What the models favor in a nanobody against a bacterial ring-cleavage dioxygenase domain

The target is an extradiol ring-cleavage dioxygenase class III enzyme subunit B domain-containing protein from Alphaproteobacteria, and the sequence used here may be one domain of it. Enzymes of this class open aromatic rings. Residues are numbered sequentially along each chain as shown.

Target sequence: MHIGAGRVLAPLRDEGVVIVTSGMSFHNMRGYGDARFTEPSEHFDHWLSESVALEPAARDERLRAWESAPGARQSHPREEHLIPLFIAAGAADGPGEQIYRETVMKTVISGFAFA

The site is a mixed surface. One side is a strand running through Y100, E102, T103 and V104, continuing into a loop with M105 and K106, with I109 close by. The other side is built from loops carrying M24, H27, M29, Y32, G33 and D34. R36 (on a helix) and R78 (in a loop) add positive charge at the edges. A binder therefore meets greasy and aromatic patches, exposed strand backbone and a few isolated charges.

The binder is a nanobody of 122 residues.

Starting binder sequence: QVQLQESGGGLVQAGGSLRLSCAASGTNINTDGYGWYRQAPGKERELVAGIIAVGLILYADSVKGRFTISRDNAKNTVYLQMNSLKPEDTAVYYCAVQVPSDPRRPYRELYWGQGTQVTVSS

In silico complex, binder last:
Amino acid sequence: MHIGAGRVLAPLRDEGVVIVTSGMSFHNMRGYGDARFTEPSEHFDHWLSESVALEPAARDERLRAWESAPGARQSHPREEHLIPLFIAAGAADGPGEQIYRETVMKTVISGFAFA
Amino acid sequence: QVQLQESGGGLVQAGGSLRLSCAASGTNINTDGYGWYRQAPGKERELVAGIIAVGLILYADSVKGRFTISRDNAKNTVYLQMNSLKPEDTAVYYCAVQVPSDPRRPYRELYWGQGTQVTVSS
């Protein structure tokens, strides 16, 4: 797994659930700083943000089809950087929340947390 | 006016090391996206090492464990330490720095240095 030092935001409380958000909406070393990837990164970030907010059963089905999403392979040429997000989403009982979003080097990058 | 000055490139034998420097003026590099890119002949430019967001450092798979990005805030300078160099690392290396966020602008400009040649011979 070649995800860099990911930002892990896990609201910890008596709820007893720790959600890890080591995945990002964009991970393409050839796409950073390249305007051709701005729109694809925006489209996939939006799709992913909507998907993680769905109810778990609908979310699981939507995420299984992630490769068909707009900008998917431009944002993630290889799926390995999405797998941690999919694992967290599959373990969560509630909707995901976008806890981080920024445009960096011409690409949109979001992080998510699950309750 | 943002200006970036790279230095430290050159010819080196495989297995050797180089340290690239990128001195910035006209912007601070201590909080925003910055990094080193490379472009080999006939290939597209790609990010080699960078700080993409606060606390997020990325390395290309081909350089992980061999290259280290760092900065010196007092000198407003970014470094790329390149160890165990291979002929495949031969490229022009560019420093890139993103200006600070400005709520009055729809996007943040990304500035580039002129590049420094790194040539690794076998």

In the starting model, the framework did much of the holding. The binder's Y37 and L47 sat against the target's Y32 and M105, E44 paired with R36, and D61 paired with R78. From CDR2, I52, A53, L56 and L58 covered the target's Y32, Y100, V104, M24 and H27. From CDR3, Q98 hydrogen-bonded to strand backbone and L110 rested on G33 and M105.

Every structure and every verdict below is a computer prediction, and none of it has been tested in the lab. Each step changed one or two binder residues in the best design so far, which I call the template.

1. The first step made two changes in CDR3, P103→Y/R108→K. The pair is predicted to be beneficial, so it became the new template. At 103, neither the old proline nor the new tyrosine had a lasting contact with the target. At 108, the arginine had only grazed T103, while the lysine formed a salt bridge with the target's E102 and a hydrogen bond to the backbone of T103. A positive charge meeting a negative one probably helped, though the two changes were never separated.

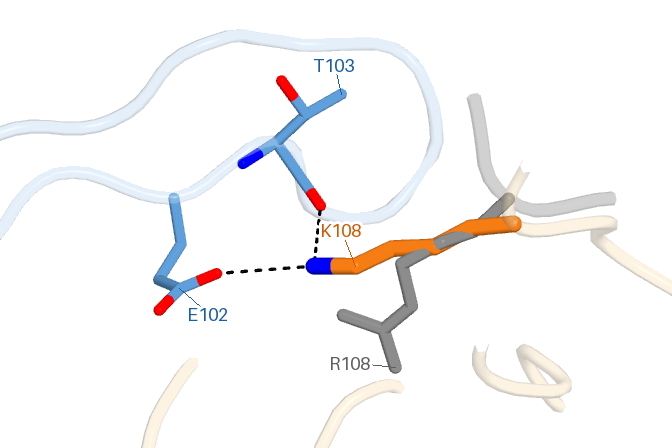
Close-up of R108→K, with the old side chain in gray, the new one in orange and the target's E102 and T103 in blue. These views use one predicted model apiece and draw its polar contacts as dashes; a bond that most other predictions lack is treated as absent in the text.

2. Next came Y34→T in CDR1. It is predicted to be neutral, and the template stayed as it was. The tyrosine had made only slight contact with the target's M105, and the much smaller threonine did the same. Elsewhere, the binder's I52 lost its contact with I109. Since the tyrosine was doing little at the interface, trimming it probably cost little.

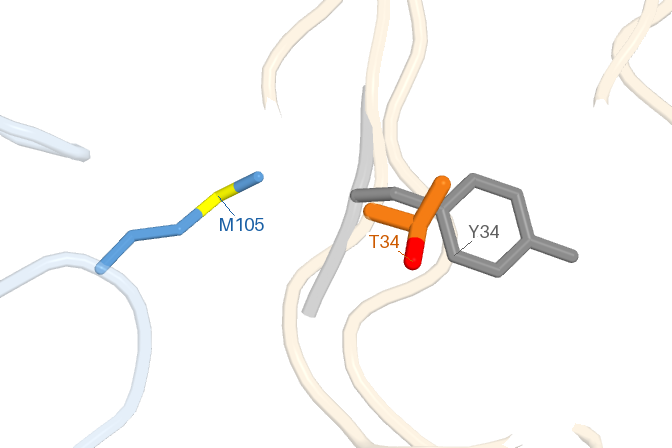
Close-up of Y34→T beside the target's M105.

3. This step tried V54→H in CDR2. By the model it is about as likely to bind as the template, which was kept. The valine had only brushed the target's G4. The histidine lay against Y100 and hydrogen-bonded to E102, which looks like a clear improvement on paper. The ranking did not move, and the contacts don't say why. It is a useful reminder that a new hydrogen bond is not automatically a gain.

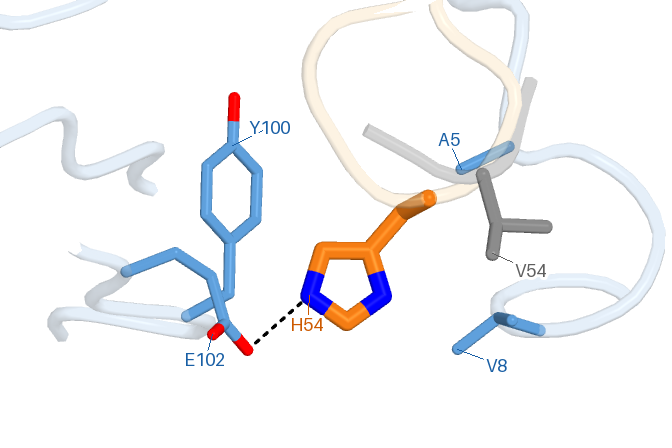
Close-up of V54→H, with the target's A5, V8, Y100 and E102.

4. Two loops changed at once here, with G33→S in CDR1 and L110→F in CDR3. Together they are predicted to be strongly deleterious, and the template was unchanged. G33 had touched the target's V104 and M105 lightly, while L110 had rested on G33 and M105. With both replaced, the model could not place the binder dependably, so there are no new contacts to read. Both new side chains are bulkier than the old ones, and crowding is a possible reason, but this pair can't say which change mattered.

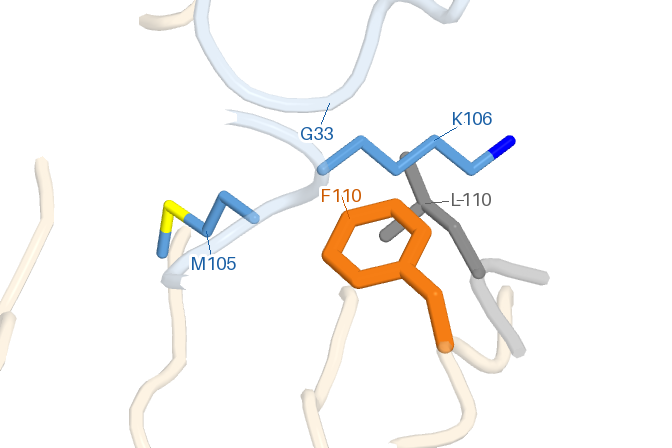
Close-up of L110→F, with the target's G33, M105 and K106.

5. G55→Q in CDR2 was then combined with L110→I in CDR3. The pair is expected to reduce affinity, and the template carried on. Position 55 had no lasting target contact before or after. The isoleucine at 110 kept the leucine's contacts with the target's G33 and M105 and added K106. The binder's Q98 also gained contact with M105, while Y37 lost its own. That balance doesn't explain the drop, and the blame can't be assigned to either change.

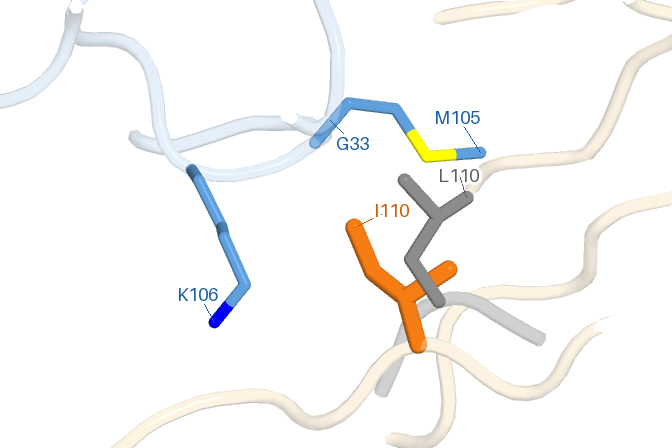
Close-up of L110→I, with the target's G33, M105 and K106.

6. Two methionines went in at this step, G35→M in CDR1 and L58→M in CDR2. The result is predicted to be strongly deleterious, so the template stayed. G35 had made slight contact with the target's M105, and L58 had been a real anchor, covering M24, H27, M29 and Y32. The model lost its grip on the binding arrangement once both had changed. Going from glycine to methionine adds a whole side chain, which may have been hard to fit, but L58→M could also have contributed.

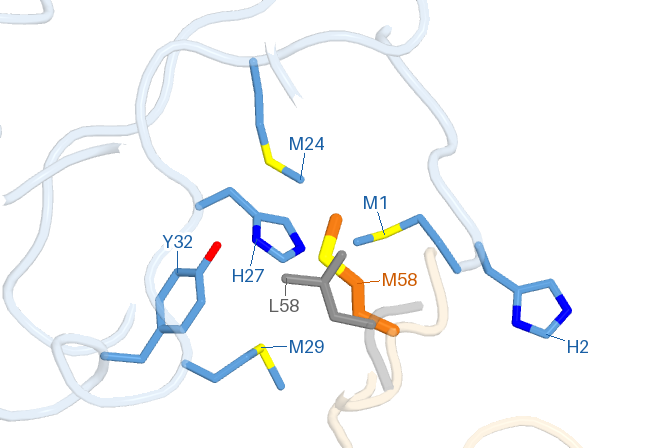
Close-up of L58→M, with the variant laid onto the earlier design's pose and the target's M1, H2, M24, H27, M29 and Y32 drawn.

7. Here the changes were G33→D in CDR1 and G55→S in CDR2. The pair is much less likely to bind, by the model, and was not kept. G33 had sat lightly by the target's V104 and M105, and G55 had no steady partner. No trustworthy placement came back for the double variant. A charged aspartate beside two hydrophobic side chains is a plausible problem, although the serine came along with it.

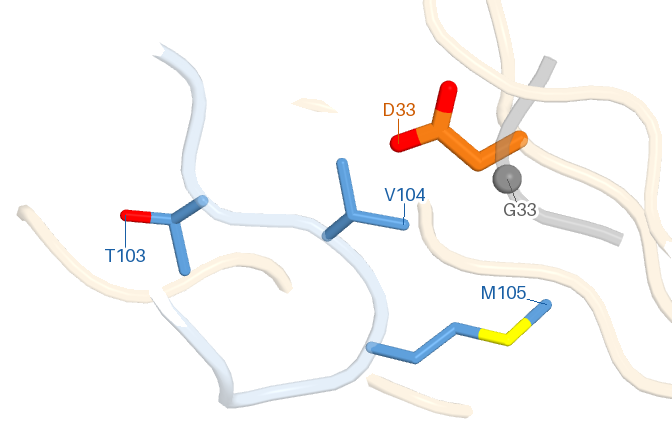
Close-up of G33→D, with the target's T103, V104 and M105.

8. G55→T in CDR2 was paired with K108→S in CDR3. This combination is predicted to be strongly deleterious, and the template was retained. K108 had been holding the target's E102 through a salt bridge and T103 through a hydrogen bond to its backbone. Serine has no charge to offer E102, which probably hurt. The binding arrangement could no longer be modelled dependably, and the threonine at 55 may have played a part.

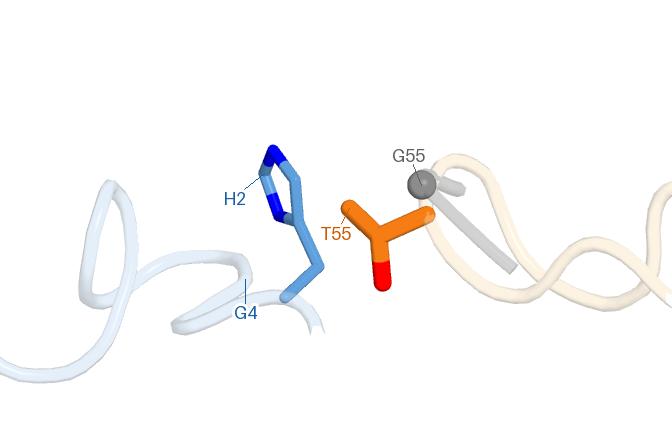
Close-up of G55→T, with the target's H2 and G4.

9. This step joined Y34→V in CDR1 with Q98→D in CDR3. The pair is expected to enhance affinity and became the new template. The valine at 34 kept the same slight contact with the target's M105. The aspartate at 98 kept the side-chain hydrogen bond to the backbone of M105 and also rested against V104. The binder's D32 gained a hydrogen bond to Y100, while E46, L47 and I52 gave up contacts with R30, M29 and I109. The gain may come from D98 keeping its polar bond while fitting closer to V104, but the changes were tested only together.

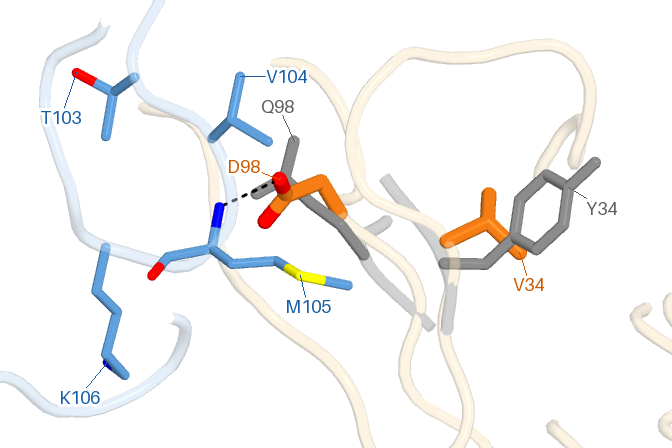
Close-up of Q98→D and Y34→V, with the target's T103, V104, M105 and K106.

10. G33→D in CDR1 returned, this time with A53→I in CDR2. The pair is predicted to be strongly deleterious, and the template held. Both new side chains found partners: D33 lay on the target's V104, and I53 reached Y100, V104 and I109. Yet the whole binder shifted, and D32 lost its bond to Y100, Y37 its bond to the backbone of Y32, and I52 its contact with Y32. The new local contacts apparently did not make up for those losses, and neither change can be singled out.

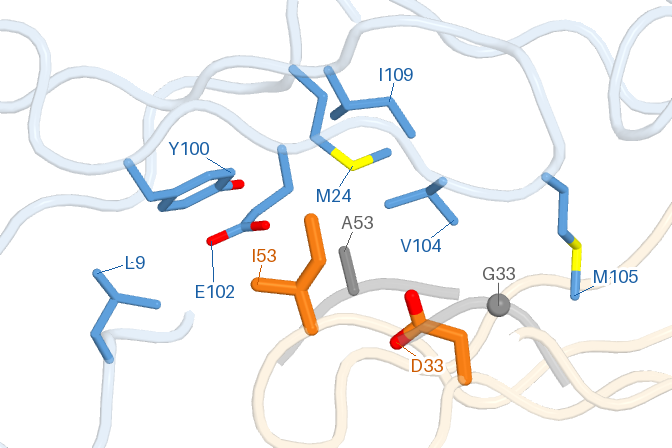
Close-up of A53→I and G33→D, with the target's L9, M24, Y100, E102, V104, M105 and I109.

11. The next pair was G33→D in CDR1 and V54→G in CDR2. It is far less likely to bind than the template, by the model, and was dropped. In the template, G33 lightly touched the target's V104 and M105, and V54 rested on Y100. The variant gave no dependable placement. Glycine removes the side chain that had covered Y100, and aspartate puts charge near a greasy patch, so either change could have done harm.

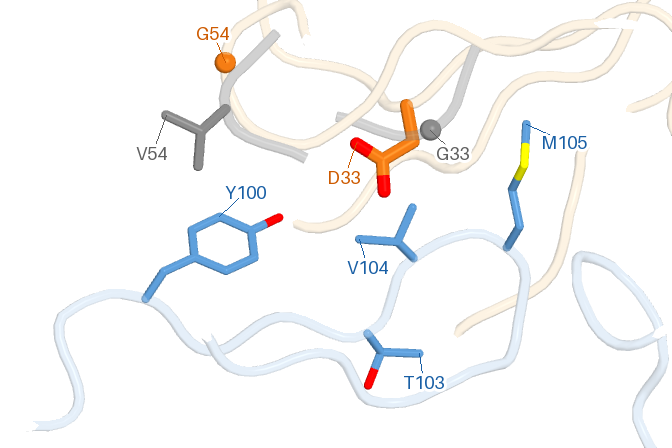
Close-up of G33→D and V54→G, with the variant laid onto the earlier design's pose and the target's Y100, T103, V104 and M105 drawn.

12. V54→G stayed in the mix, now with G33→V. The pair is predicted to be deleterious, though less severely than the one before, and the template did not change. V33 made fuller contact with the target's V104 and M105, while G54 left Y100 uncovered. The binder shifted, regaining framework contacts with R30 and M29 but losing D32 to Y100, I52 to Y32 and L58 to H27. With V54→G common to both steps, valine at 33 fared better than aspartate, which suits the hydrophobic neighbors there.

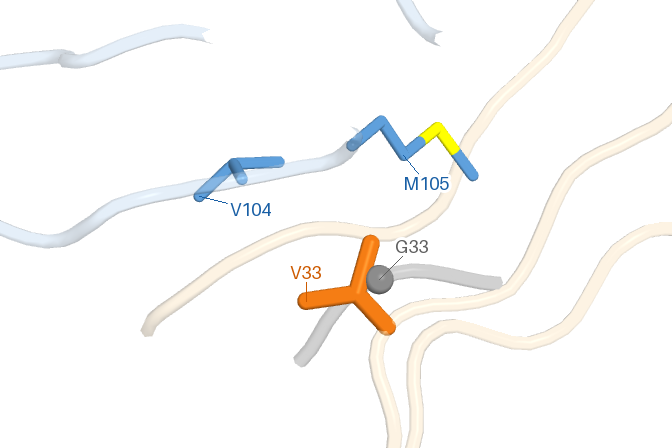
Close-up of G33→V, with the old binder laid onto the new pose and the target's V104 and M105 drawn.

13. Both changes fell in CDR2 this time, V54→P/L56→F. They are predicted to be neutral, so the template was left alone. P54 still covered the target's Y100, and F56 still covered M24. One hydrophobic side chain stood in for another at each position, which is probably why little changed.

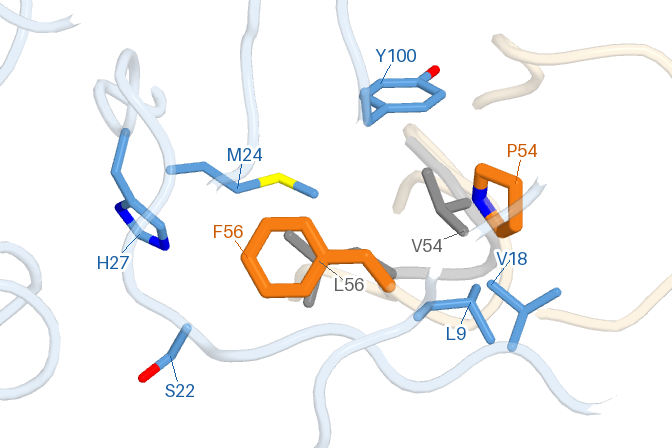
Close-up of L56→F and V54→P, with the old binder laid onto the new pose and the target's L9, V18, S22, M24, H27 and Y100 drawn.

14. L110→P in CDR3 was tried on its own. It is expected to reduce affinity strongly, and the template stayed in place. The leucine had covered the target's M105 and K106, whereas the proline kept only K106. D32 lost its bond to Y100 and K108 its bond to the backbone of T103, while E46 and L47 regained contacts with R30 and M29. Proline is smaller and more rigid than leucine, which may have cost both the M105 contact and the loop's shape.

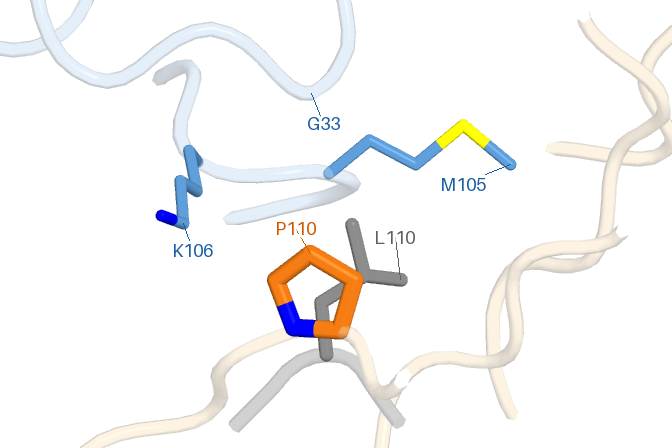
Close-up of L110→P, with the target's G33, M105 and K106.

15. I52→S in CDR2 was combined with L110→V in CDR3. The pair is predicted to be strongly deleterious and was not carried forward. I52 had rested on the target's Y32, and S52 instead hydrogen-bonded to E102. V110 kept the leucine's contacts with M105 and K106. The binder shifted, and both D32 and A53 let go of Y100. Swapping a greasy side chain for a small polar one probably weakened the hold on Y32, but the valine can't be cleared.

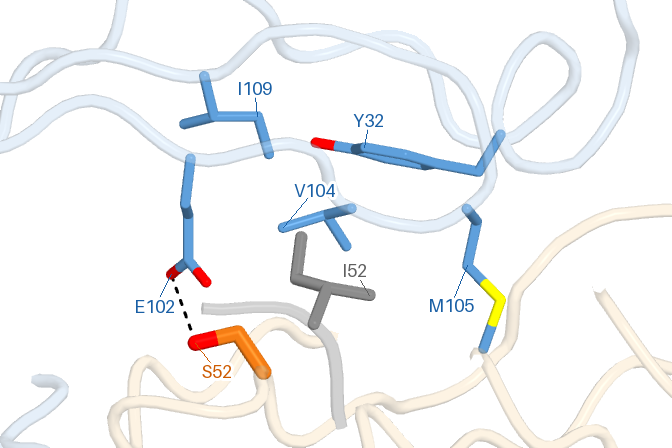
Close-up of I52→S, with the target's Y32, E102, V104, M105 and I109.

16. The last step was A53→L in CDR2, alone. It is predicted to be beneficial and became the template. The alanine had touched the target's M24 and Y100. The leucine covered Y100, E102 and V104 instead, and D98 and L110 picked up contacts with M105 and G33. There was a price, since D32 lost its bond to Y100 and ended up near the like-charged E102. The larger hydrophobic side chain probably outweighed that by covering more of the strand.

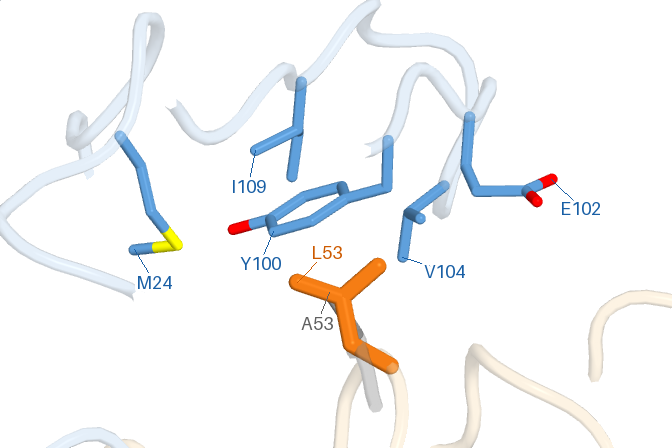
Close-up of A53→L, with the target's M24, Y100, E102, V104 and I109.

That design was the overall best, predicted to be far better than the starting one. It carries Y34→V, A53→L, Q98→D, P103→Y and R108→K, and the model is confident about its interface.

Final binder sequence: QVQLQESGGGLVQAGGSLRLSCAASGTNINTDGVGWYRQAPGKERELVAGIILVGLILYADSVKGRFTISRDNAKNTVYLQMNSLKPEDTAVYYCAVDVPSDYRRPYKELYWGQGTQVTVSS

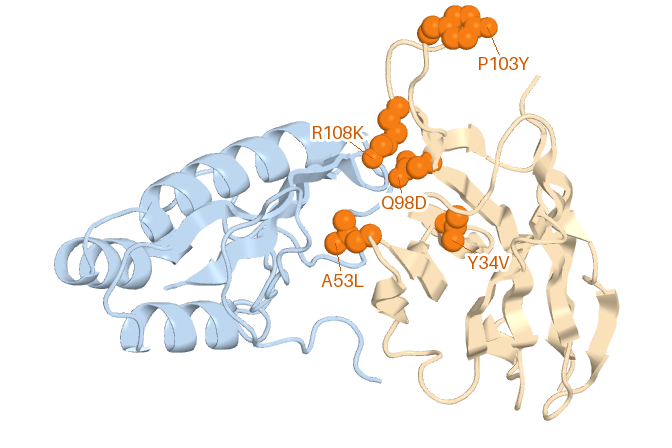
The whole final complex, with the target in pale blue, the binder in pale orange and the side chains that differ from the start shown as orange spheres.

So what does this target want from a binder? The predictions favor a hydrophobic CDR2 set against the strand and the methionine-rich loops. Leucine at 53 has the cleanest support, because it was tested alone. Position 56 accepted leucine or phenylalanine, and 54 tolerated valine, histidine or proline, while both pairs containing glycine at 54 did worse. I52 and L58 are best left greasy, though each was only changed alongside something else.

In CDR3, the predictions favor lysine at 108, facing E102 and the backbone of T103, and aspartate at 98, bonding to the backbone of M105. Both arrived in pairs, so their individual shares are unknown. Leucine at 110 looks hard to replace: proline alone was strongly unfavorable, and phenylalanine, isoleucine and valine all appeared in losing pairs.

In CDR1, keep glycine at 33. Serine, aspartate and valine there all sat in losing pairs, and aspartate lost every time with three different partners. Position 34 is more forgiving. Glycine at 55 touches nothing, yet every pair that replaced it lost, so it is safer left alone. The framework residues Y37, E44, L47 and D61 hold Y32, R36, M29 and R78 in the final model. They were never varied, so keeping them is a sensible default rather than a tested rule.